The starting design is an 87-residue minibinder that lays its first helix against an iron-sulfur cluster biosynthesis family protein from Amphibacillus.

Target: MKLIIDSQATARLKSYQTEAKPYLLLYFDSSGCQCTVTGTPTLRFTAKVEKSYHIVEQANFCVYISDFDQMFFEDVVELKDLAYGFKLTSPSGLLNPMIPNQHLLNENEKVVKANEKI

Starting design: SYFVWKVANTARNNLLVLEKLKAAGPSEFAREMIRVIRESVVELERDVKRIEEEGIQEEDEELAEEDRRMLEQAKERIRITKYLLNN

Co-folded model of the target and the binder:
């Protein structure tokens, strides 16, 4: 599996990257709903690489995806820069029309579920 | 529009997951996911009907054309998904 990131998106992601959360996680966000097929492909920085994570090929970042979430992605996906966020695309279409910048700025570090820290 | 994209994204997810489940073979997990996909298809058909009845509401012709493409892709994927669910 490969993630392509254009040069402008790379520069902005590097400006958001922190020592506390240096890794990128590609994931299927179904939060707030048990309907797993209605979720949204997306991306965030993370501090922890879990045993079940797989490496996503990328030249500029250490990128991971969970074994389970791989089923929602094709072998190649692309992240492109937008004015107010990032666009995630694949050969099958538009995966996420806009991932907000705030999603990648680690502003939610203060809101971490205790059960996700294991 | 966001709604048209959401319908298209869900149709993509259903078909992609169903194809992977069929390739992996039967399991309790596959049966449960197939059940979820069947329910999702019912909702998607209602959403497609609503979009067709209301029409594409994008004023920018380029955005409207993208919505029409996404809608047609969604309808084709729903058709294939229903076929695979029953065969």
């Amino acid at each position: 599996m490969k993630l392509i990131i254009d040069s402008q998106a790379t520069a902005r992601l590097k400006s958001y990257q922190t020592e506390a959360k240096p890794y990128l996680l590609l994931y299927f966000d179904s939060s707030g709903c048990q309907c797993t097929v209605t979720g949204t492909p997306t991306l965030r920085f993370t501090a922890k690489v879990e045993k079940s994570y797989h490496i996503v090929e990328q030249a500029n970042f250490c990128v991971y995806i969970s074994d389970f979430d791989q089923m929602f992605f094709e072998d190649v996906v692309e992240l492109k820069d937008l004015a107010y966020g990032f666009k995630l695309t694949s050969p099958s279409g538009l995966l996420n029309p806009m991932i907000p910048n705030q999603h990648l700025l680690n502003e939610n570090e203060k809101v971490v579920k205790a059960n996700e820290k294991i | 529009s966001y709604f048209v994209w959401k319908v298209a994204n869900t149709a993509r997810n259903n078909l992609l997951v169903l194809e992977k489940l069929k390739a992996a073979g039967p399991s309790e997990f596959a049966r449960e996911m197939i059940r979820v996909i069947r329910e999702s298809v019912v909702e998607l058909e209602r959403d497609v009907k609503r979009i067709e009845e209301e029409g594409i509401q994008e004023e920018d012709e380029e955005l409207a054309e993208e919505d029409r493409r996404m809608l047609e892709q969604a309808k084709e994927r729903i058709r294939i998904t229903k076929y695979l669910l029953n065969n």

Helix 1 runs from the target strand bearing Leu94 and Leu95, past the loop around Val37, to Met71 and Phe72. Helices 2 and 3 add flanking contacts. All structures and outcomes here are computed predictions, with no assay behind them. Each variant is built on and compared with the best design so far, called the reference. Changes are always in the binder.

## Variant 1: Asn9Asp + Asn14Ile

In helix 1, Asn9 hydrogen-bonds to the backbone of target Gly39, while Asn14 grazes target Val37. With both changes, the binder likely ranks below the reference. No reliable pose emerges, so contacts cannot explain why.

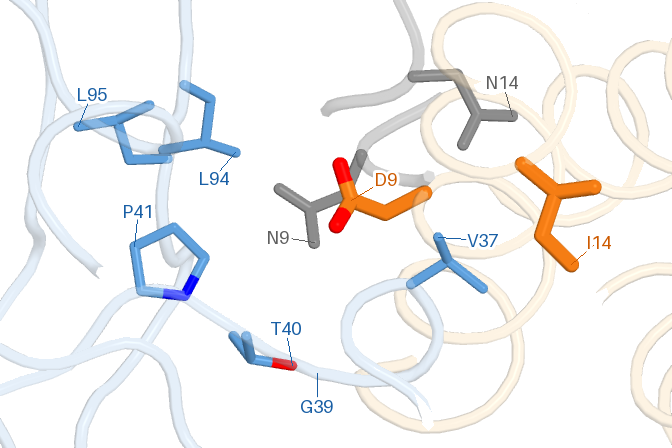
Asn9Asp + Asn14Ile near target Val37 and Gly39, with old side chains gray, new ones orange and target residues blue. Dashes in these pictures mark polar contacts in a single prediction; some don't hold up in repeat predictions, and the text doesn't count them.

## Variant 2: Asn9Leu

Only Asn9, the partner of target Gly39, is replaced. Applied to the reference, the change is predicted to favor binding strongly. Leucine gives up the hydrogen bond and nestles against target Thr40, Pro41 and Leu95, suggesting that this patch rewards burial of a nonpolar side chain. This variant becomes the reference.

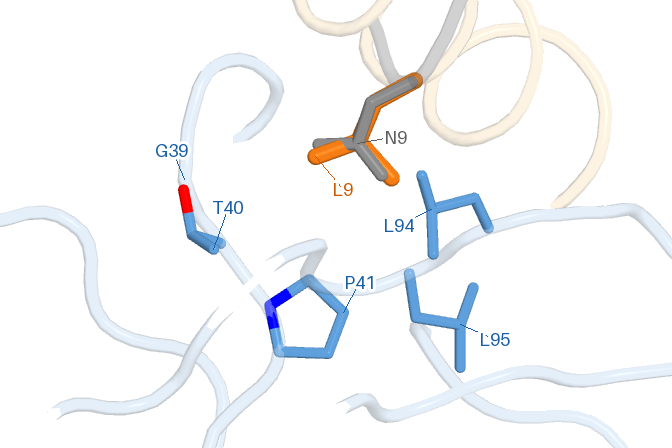
Asn9Leu beside target Thr40, Pro41 and Leu95.

## Variant 3: Asn13Ala + Lys20Trp

These helix 1 residues both hydrogen-bond to target backbone, Asn13 at Val37 and Gly39, Lys20 at Gln70, Met71 and Phe73. In a word, the prediction is worse, and by far. Ala13 touches target Phe72, and Trp20 meets target Phe68 and Met71. This packing probably cannot repay the lost bonds, and binder Lys6 and Arg12 also lose hydrogen bonds.

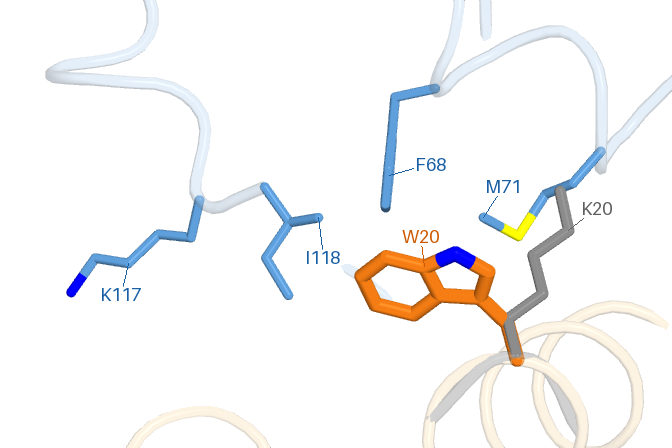
Lys20Trp near target Phe68 and Met71, with the old binder overlaid on the new pose.

## Variant 4: Leu9Asn + Ala24Ser

Leu9 covers target Thr40, Pro41 and Leu95, whereas Ala24, farther along helix 1, has no lasting contact. Grafting this pair onto the reference greatly loosens its modelled grip. Asn9 regains its bond to target Gly39 but forfeits the packing. This reversal of variant 2 probably explains the loss.

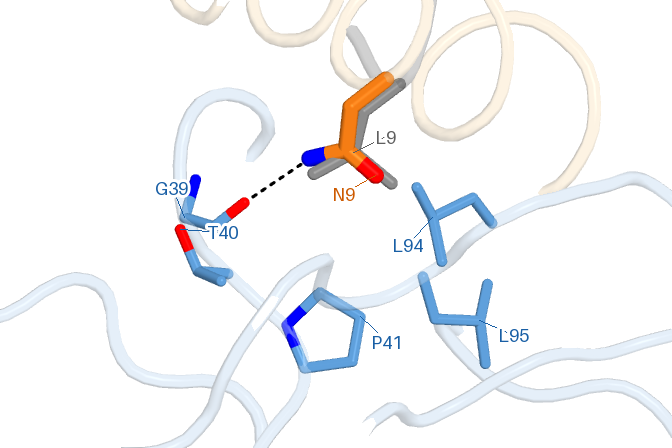
Leu9Asn beside target Gly39, Pro41 and Leu95.

## Variant 5: Thr10Ile + Phe29Leu

Thr10 in helix 1 brushes target Val37 and Thr38, and Phe29 in helix 2 rests on target Phe68 and Met71. With these changes, the binder likely ranks above the reference. Ile10 settles against target Thr38, while Leu29 keeps only target Phe68. Added packing at the loop may help, though neither change is tested alone. Both are carried forward.

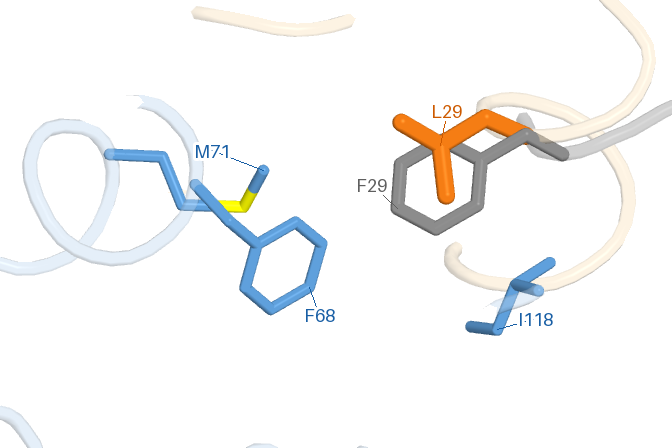
Phe29Leu beside target Phe68 and Met71.

## Variant 6: Leu16Phe + Arg77Asp

Leu16 in helix 1 lies against target Phe72 and Phe73, and Arg77 in helix 3 bonds to the backbone of target Ser92. Applied to the reference, the pair is expected to disfavor binding sharply. The binder cannot be placed with confidence. Aspartate lacks arginine's reach and hydrogen-bond donors, and phenylalanine adds bulk, so either could contribute.

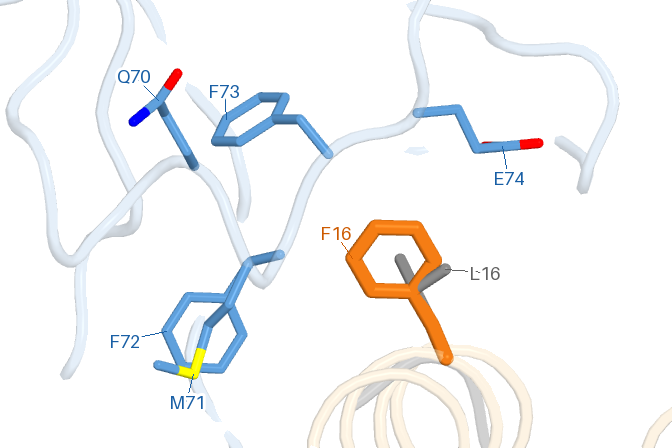
Leu16Phe near target Phe72 and Phe73, with the variant overlaid on the earlier pose.

## Variant 7: Ile10Glu + Leu29Glu

Ile10 contacts target Thr38, and Leu29 contacts target Phe68. The one-word forecast is worse. Glu10 keeps its contact and adds a hydrogen bond to target Thr38, but Glu29 disengages and binder Lys6 loses its backbone bond. A carboxylate is plausibly a poor partner for the target's aromatic ring.

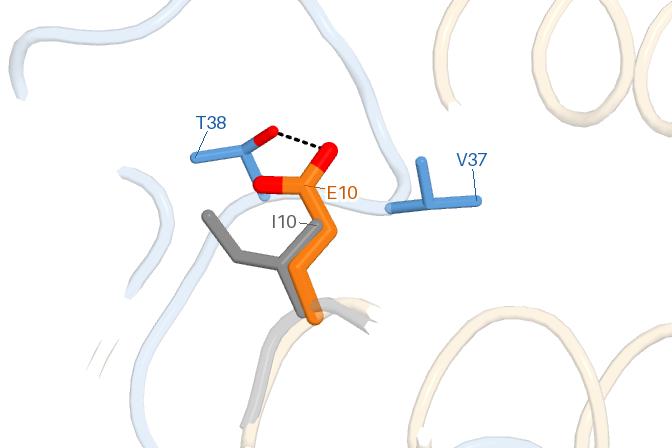
Ile10Glu beside target Val37 and Thr38.

## Variant 8: Lys20Tyr + Gln73Asn

Lys20 lies across target Met71 and bonds to the target backbone at Gln70 and Phe73. Binder Gln73, in helix 3, skims target Ser92. Grafted onto the reference, these changes greatly weaken its predicted grip. There is no dependable pose, but tyrosine presumably cannot reproduce the bonds of lysine's flexible, charged tip.

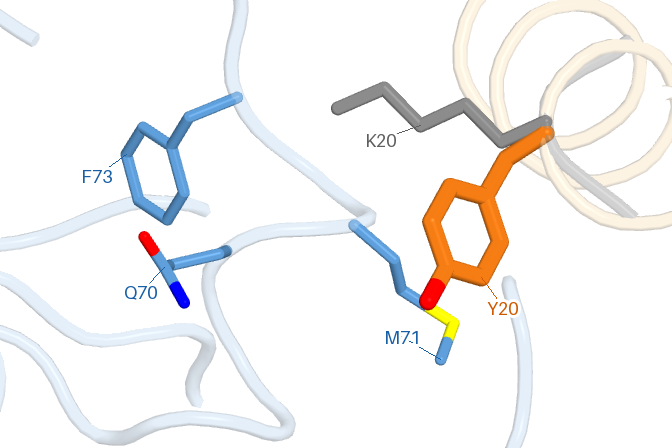
Lys20Tyr near target Gln70, Met71 and Phe73, with the variant overlaid on the earlier pose.

## Variant 9: Asn13Leu

Asn13 touches target Phe28 and Val37 while bonding to the target backbone at Val37 and Gly39. With leucine here, the binder likely ranks far below the reference, and its placement is uncertain. Leucine is similar in size but has no amide, which points to the hydrogen bonds as the important feature. The swap favored at position 9 thus does not transfer one helical turn along.

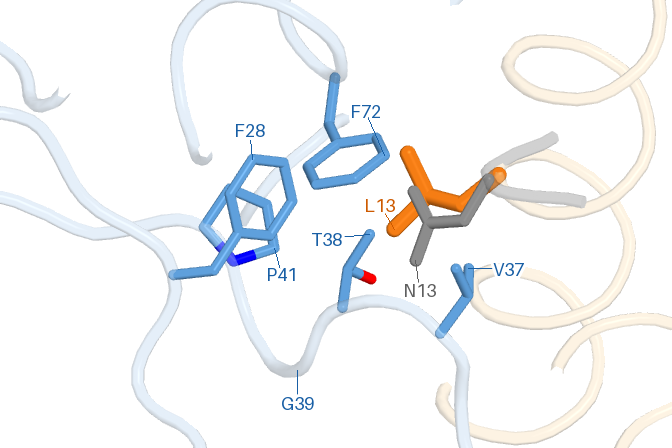
Asn13Leu among target Phe28, Val37 and Gly39.

## Variant 10: Trp5Ile

Trp5, early in helix 1, spans target Thr40, Leu94 and Pro97 and bonds to the backbone of Leu94. Applied to the reference, the change strongly disfavors predicted binding. Ile5 reaches only target Leu94, and neighboring binder Lys6 loses its bonds to target Thr38 and Thr40. Nonpolar character alone seems unable to replace the broad indole ring and its NH donor.

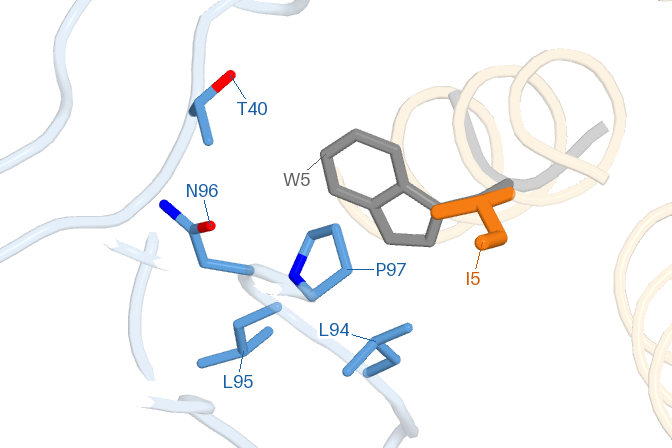
Trp5Ile beside target Thr40, Leu94 and Pro97.

## Variant 11: Asn14Ser + Ser40Ala

Asn14 in helix 1 and Ser40 in helix 2 each make glancing contact with target Val37. Summed up briefly, the prediction is much better. The new residues still only graze that valine, so contacts do not explain the gain. Alanine may stabilize its helix, or smaller side chains may ease the fit. Both changes join the reference.

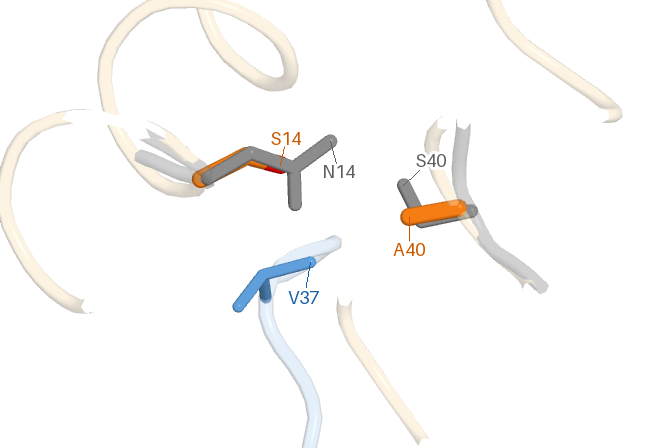
Asn14Ser + Ser40Ala near target Val37.

## Variant 12: Leu9Val + Glu66Ile

Leu9 sits on target Thr40, Pro41 and Leu95, while Glu66 in helix 3 just reaches target Leu94. Grafting the pair onto the reference loosens its computed grip. Val9 retains only target Leu95, and Ile66 makes no persistent contact. Valine is probably too short to cover the patch.

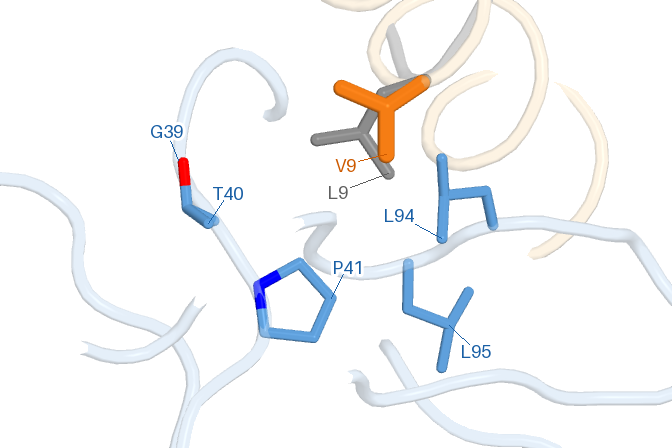
Leu9Val beside target Thr40, Pro41 and Leu95.

## Variant 13: Leu16Phe + Gln73Asn

Leu16 contacts target Phe72, Phe73 and Glu74, and binder Gln73 brushes target Ser92. With both replaced, the binder likely ranks below the reference. Phe16 adds target Met71, but Asn73 loses touch, and binder Arg12 and Arg77 no longer pack against target Ser92. The larger ring may shift the binder, although the two changes are not separated.

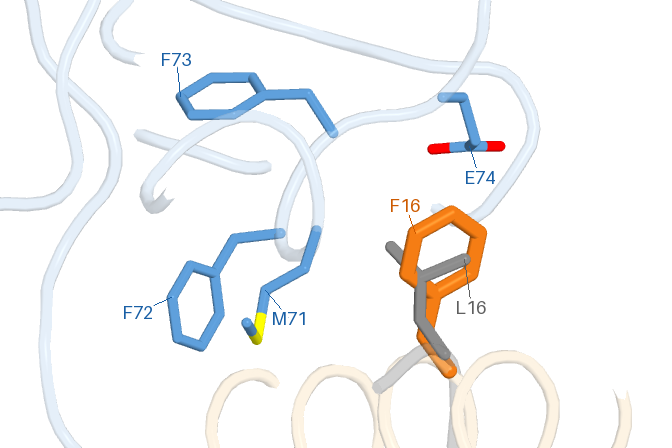
Leu16Phe beside target Met71, Phe72, Phe73 and Glu74.

## Variant 14: Trp5Lys

Trp5 still covers target Thr40, Leu94 and Pro97, with its backbone bond intact. Applied to the reference, lysine is expected to disfavor binding. Like isoleucine, it touches only target Leu94, and binder Lys6 again loses its hydrogen bonds. The repetition suggests that tryptophan also helps position its neighbor.

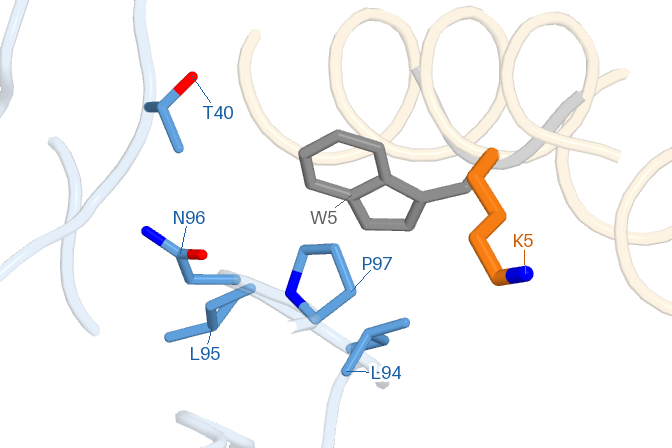
Trp5Lys beside target Thr40, Leu94 and Pro97.

## Variant 15: Val17Tyr + Lys20Tyr

Val17 in helix 1 meets target Met71 and Phe72, and Lys20 holds the target backbone at Gln70 and Phe73. In short, the forecast is much worse. Both tyrosines reach target Phe68, and Tyr17 extends to target Thr36 and Val37. Yet the lysine's bonds vanish, and binder Leu9, Arg12 and Leu16 each lose packing. The rings apparently gain contacts at the expense of the overall fit.

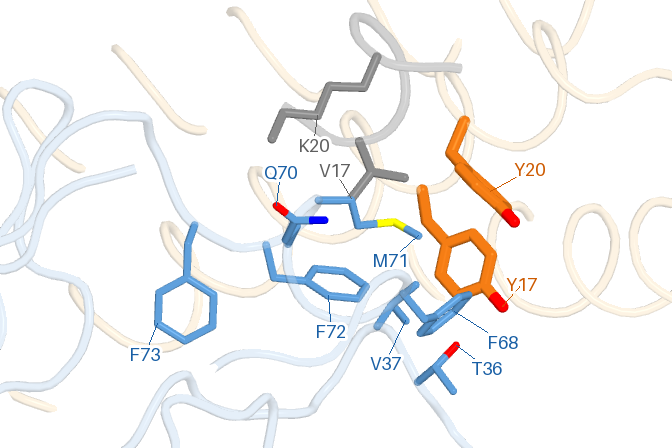
Val17Tyr + Lys20Tyr among target Val37, Phe68, Met71 and Phe72.

## Variant 16: Lys20Phe + Val36Ser

Lys20 makes the same backbone bonds, while Val36 in helix 2 leans on target Cys35 and Thr36. Grafting these changes onto the reference severely loosens its predicted grip. Phe20 lies against target Phe68 and Met71 without hydrogen bonding, and Ser36 scarcely reaches target Cys35. Lost bonds and lost packing may both contribute.

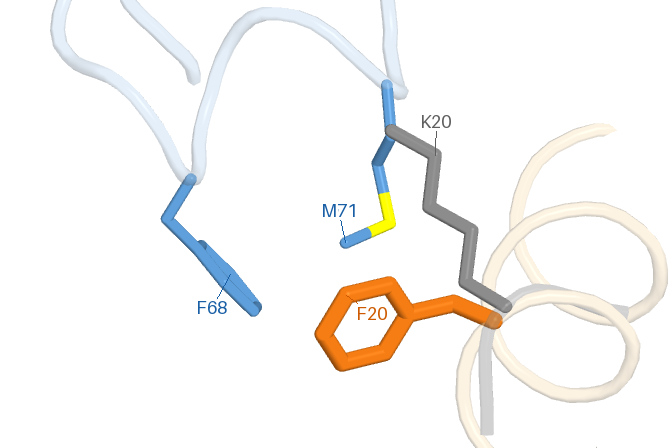
Lys20Phe near target Phe68 and Met71, with the old binder overlaid on the new pose.

## The final design

The best design is variant 11, which carries Asn9Leu + Thr10Ile + Asn14Ser + Phe29Leu + Ser40Ala. It is predicted to bind far better than the start, through a confidently modelled interface.

Final design: SYFVWKVALIARNSLLVLEKLKAAGPSELAREMIRVIREAVVELERDVKRIEEEGIQEEDEELAEEDRRMLEQAKERIRITKYLLNN

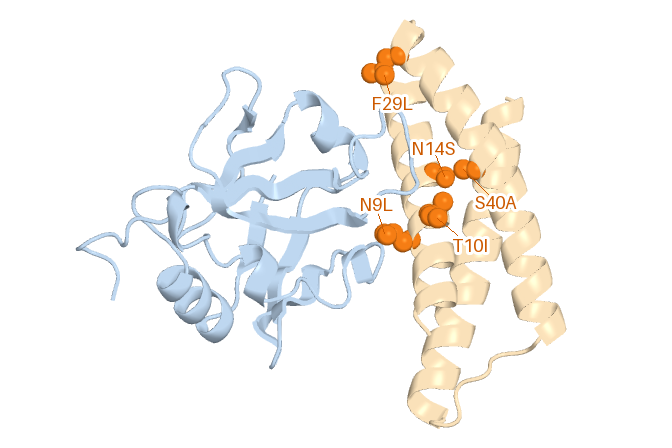
The final complex, with the target pale blue, the binder pale orange and side chains that differ from the start as orange spheres.

The predictions favor a binder whose first helix combines nonpolar packing with hydrogen bonds to the target backbone. For packing, they favor tryptophan at position 5 and leucine at 9, both supported by single changes, and moderately sized aliphatic residues at 10, 16 and 17. For hydrogen bonding, they favor asparagine at 13 and lysine at 20, although the lysine is only ever replaced alongside another residue. Binder Lys6 and Arg12, the latter forming a salt bridge with target Glu74, contribute bonds but are never varied.

On the flanks, the favored binder has aliphatic residues at 29 and 36, arginine at 77 and small side chains at 14 and 40, all on evidence from paired changes. The predictions argue against aromatic rings at 16, 17 and 20, polar or shorter side chains at 9, glutamates together at 10 and 29, and giving up the backbone bonds made by positions 5, 13 and 20.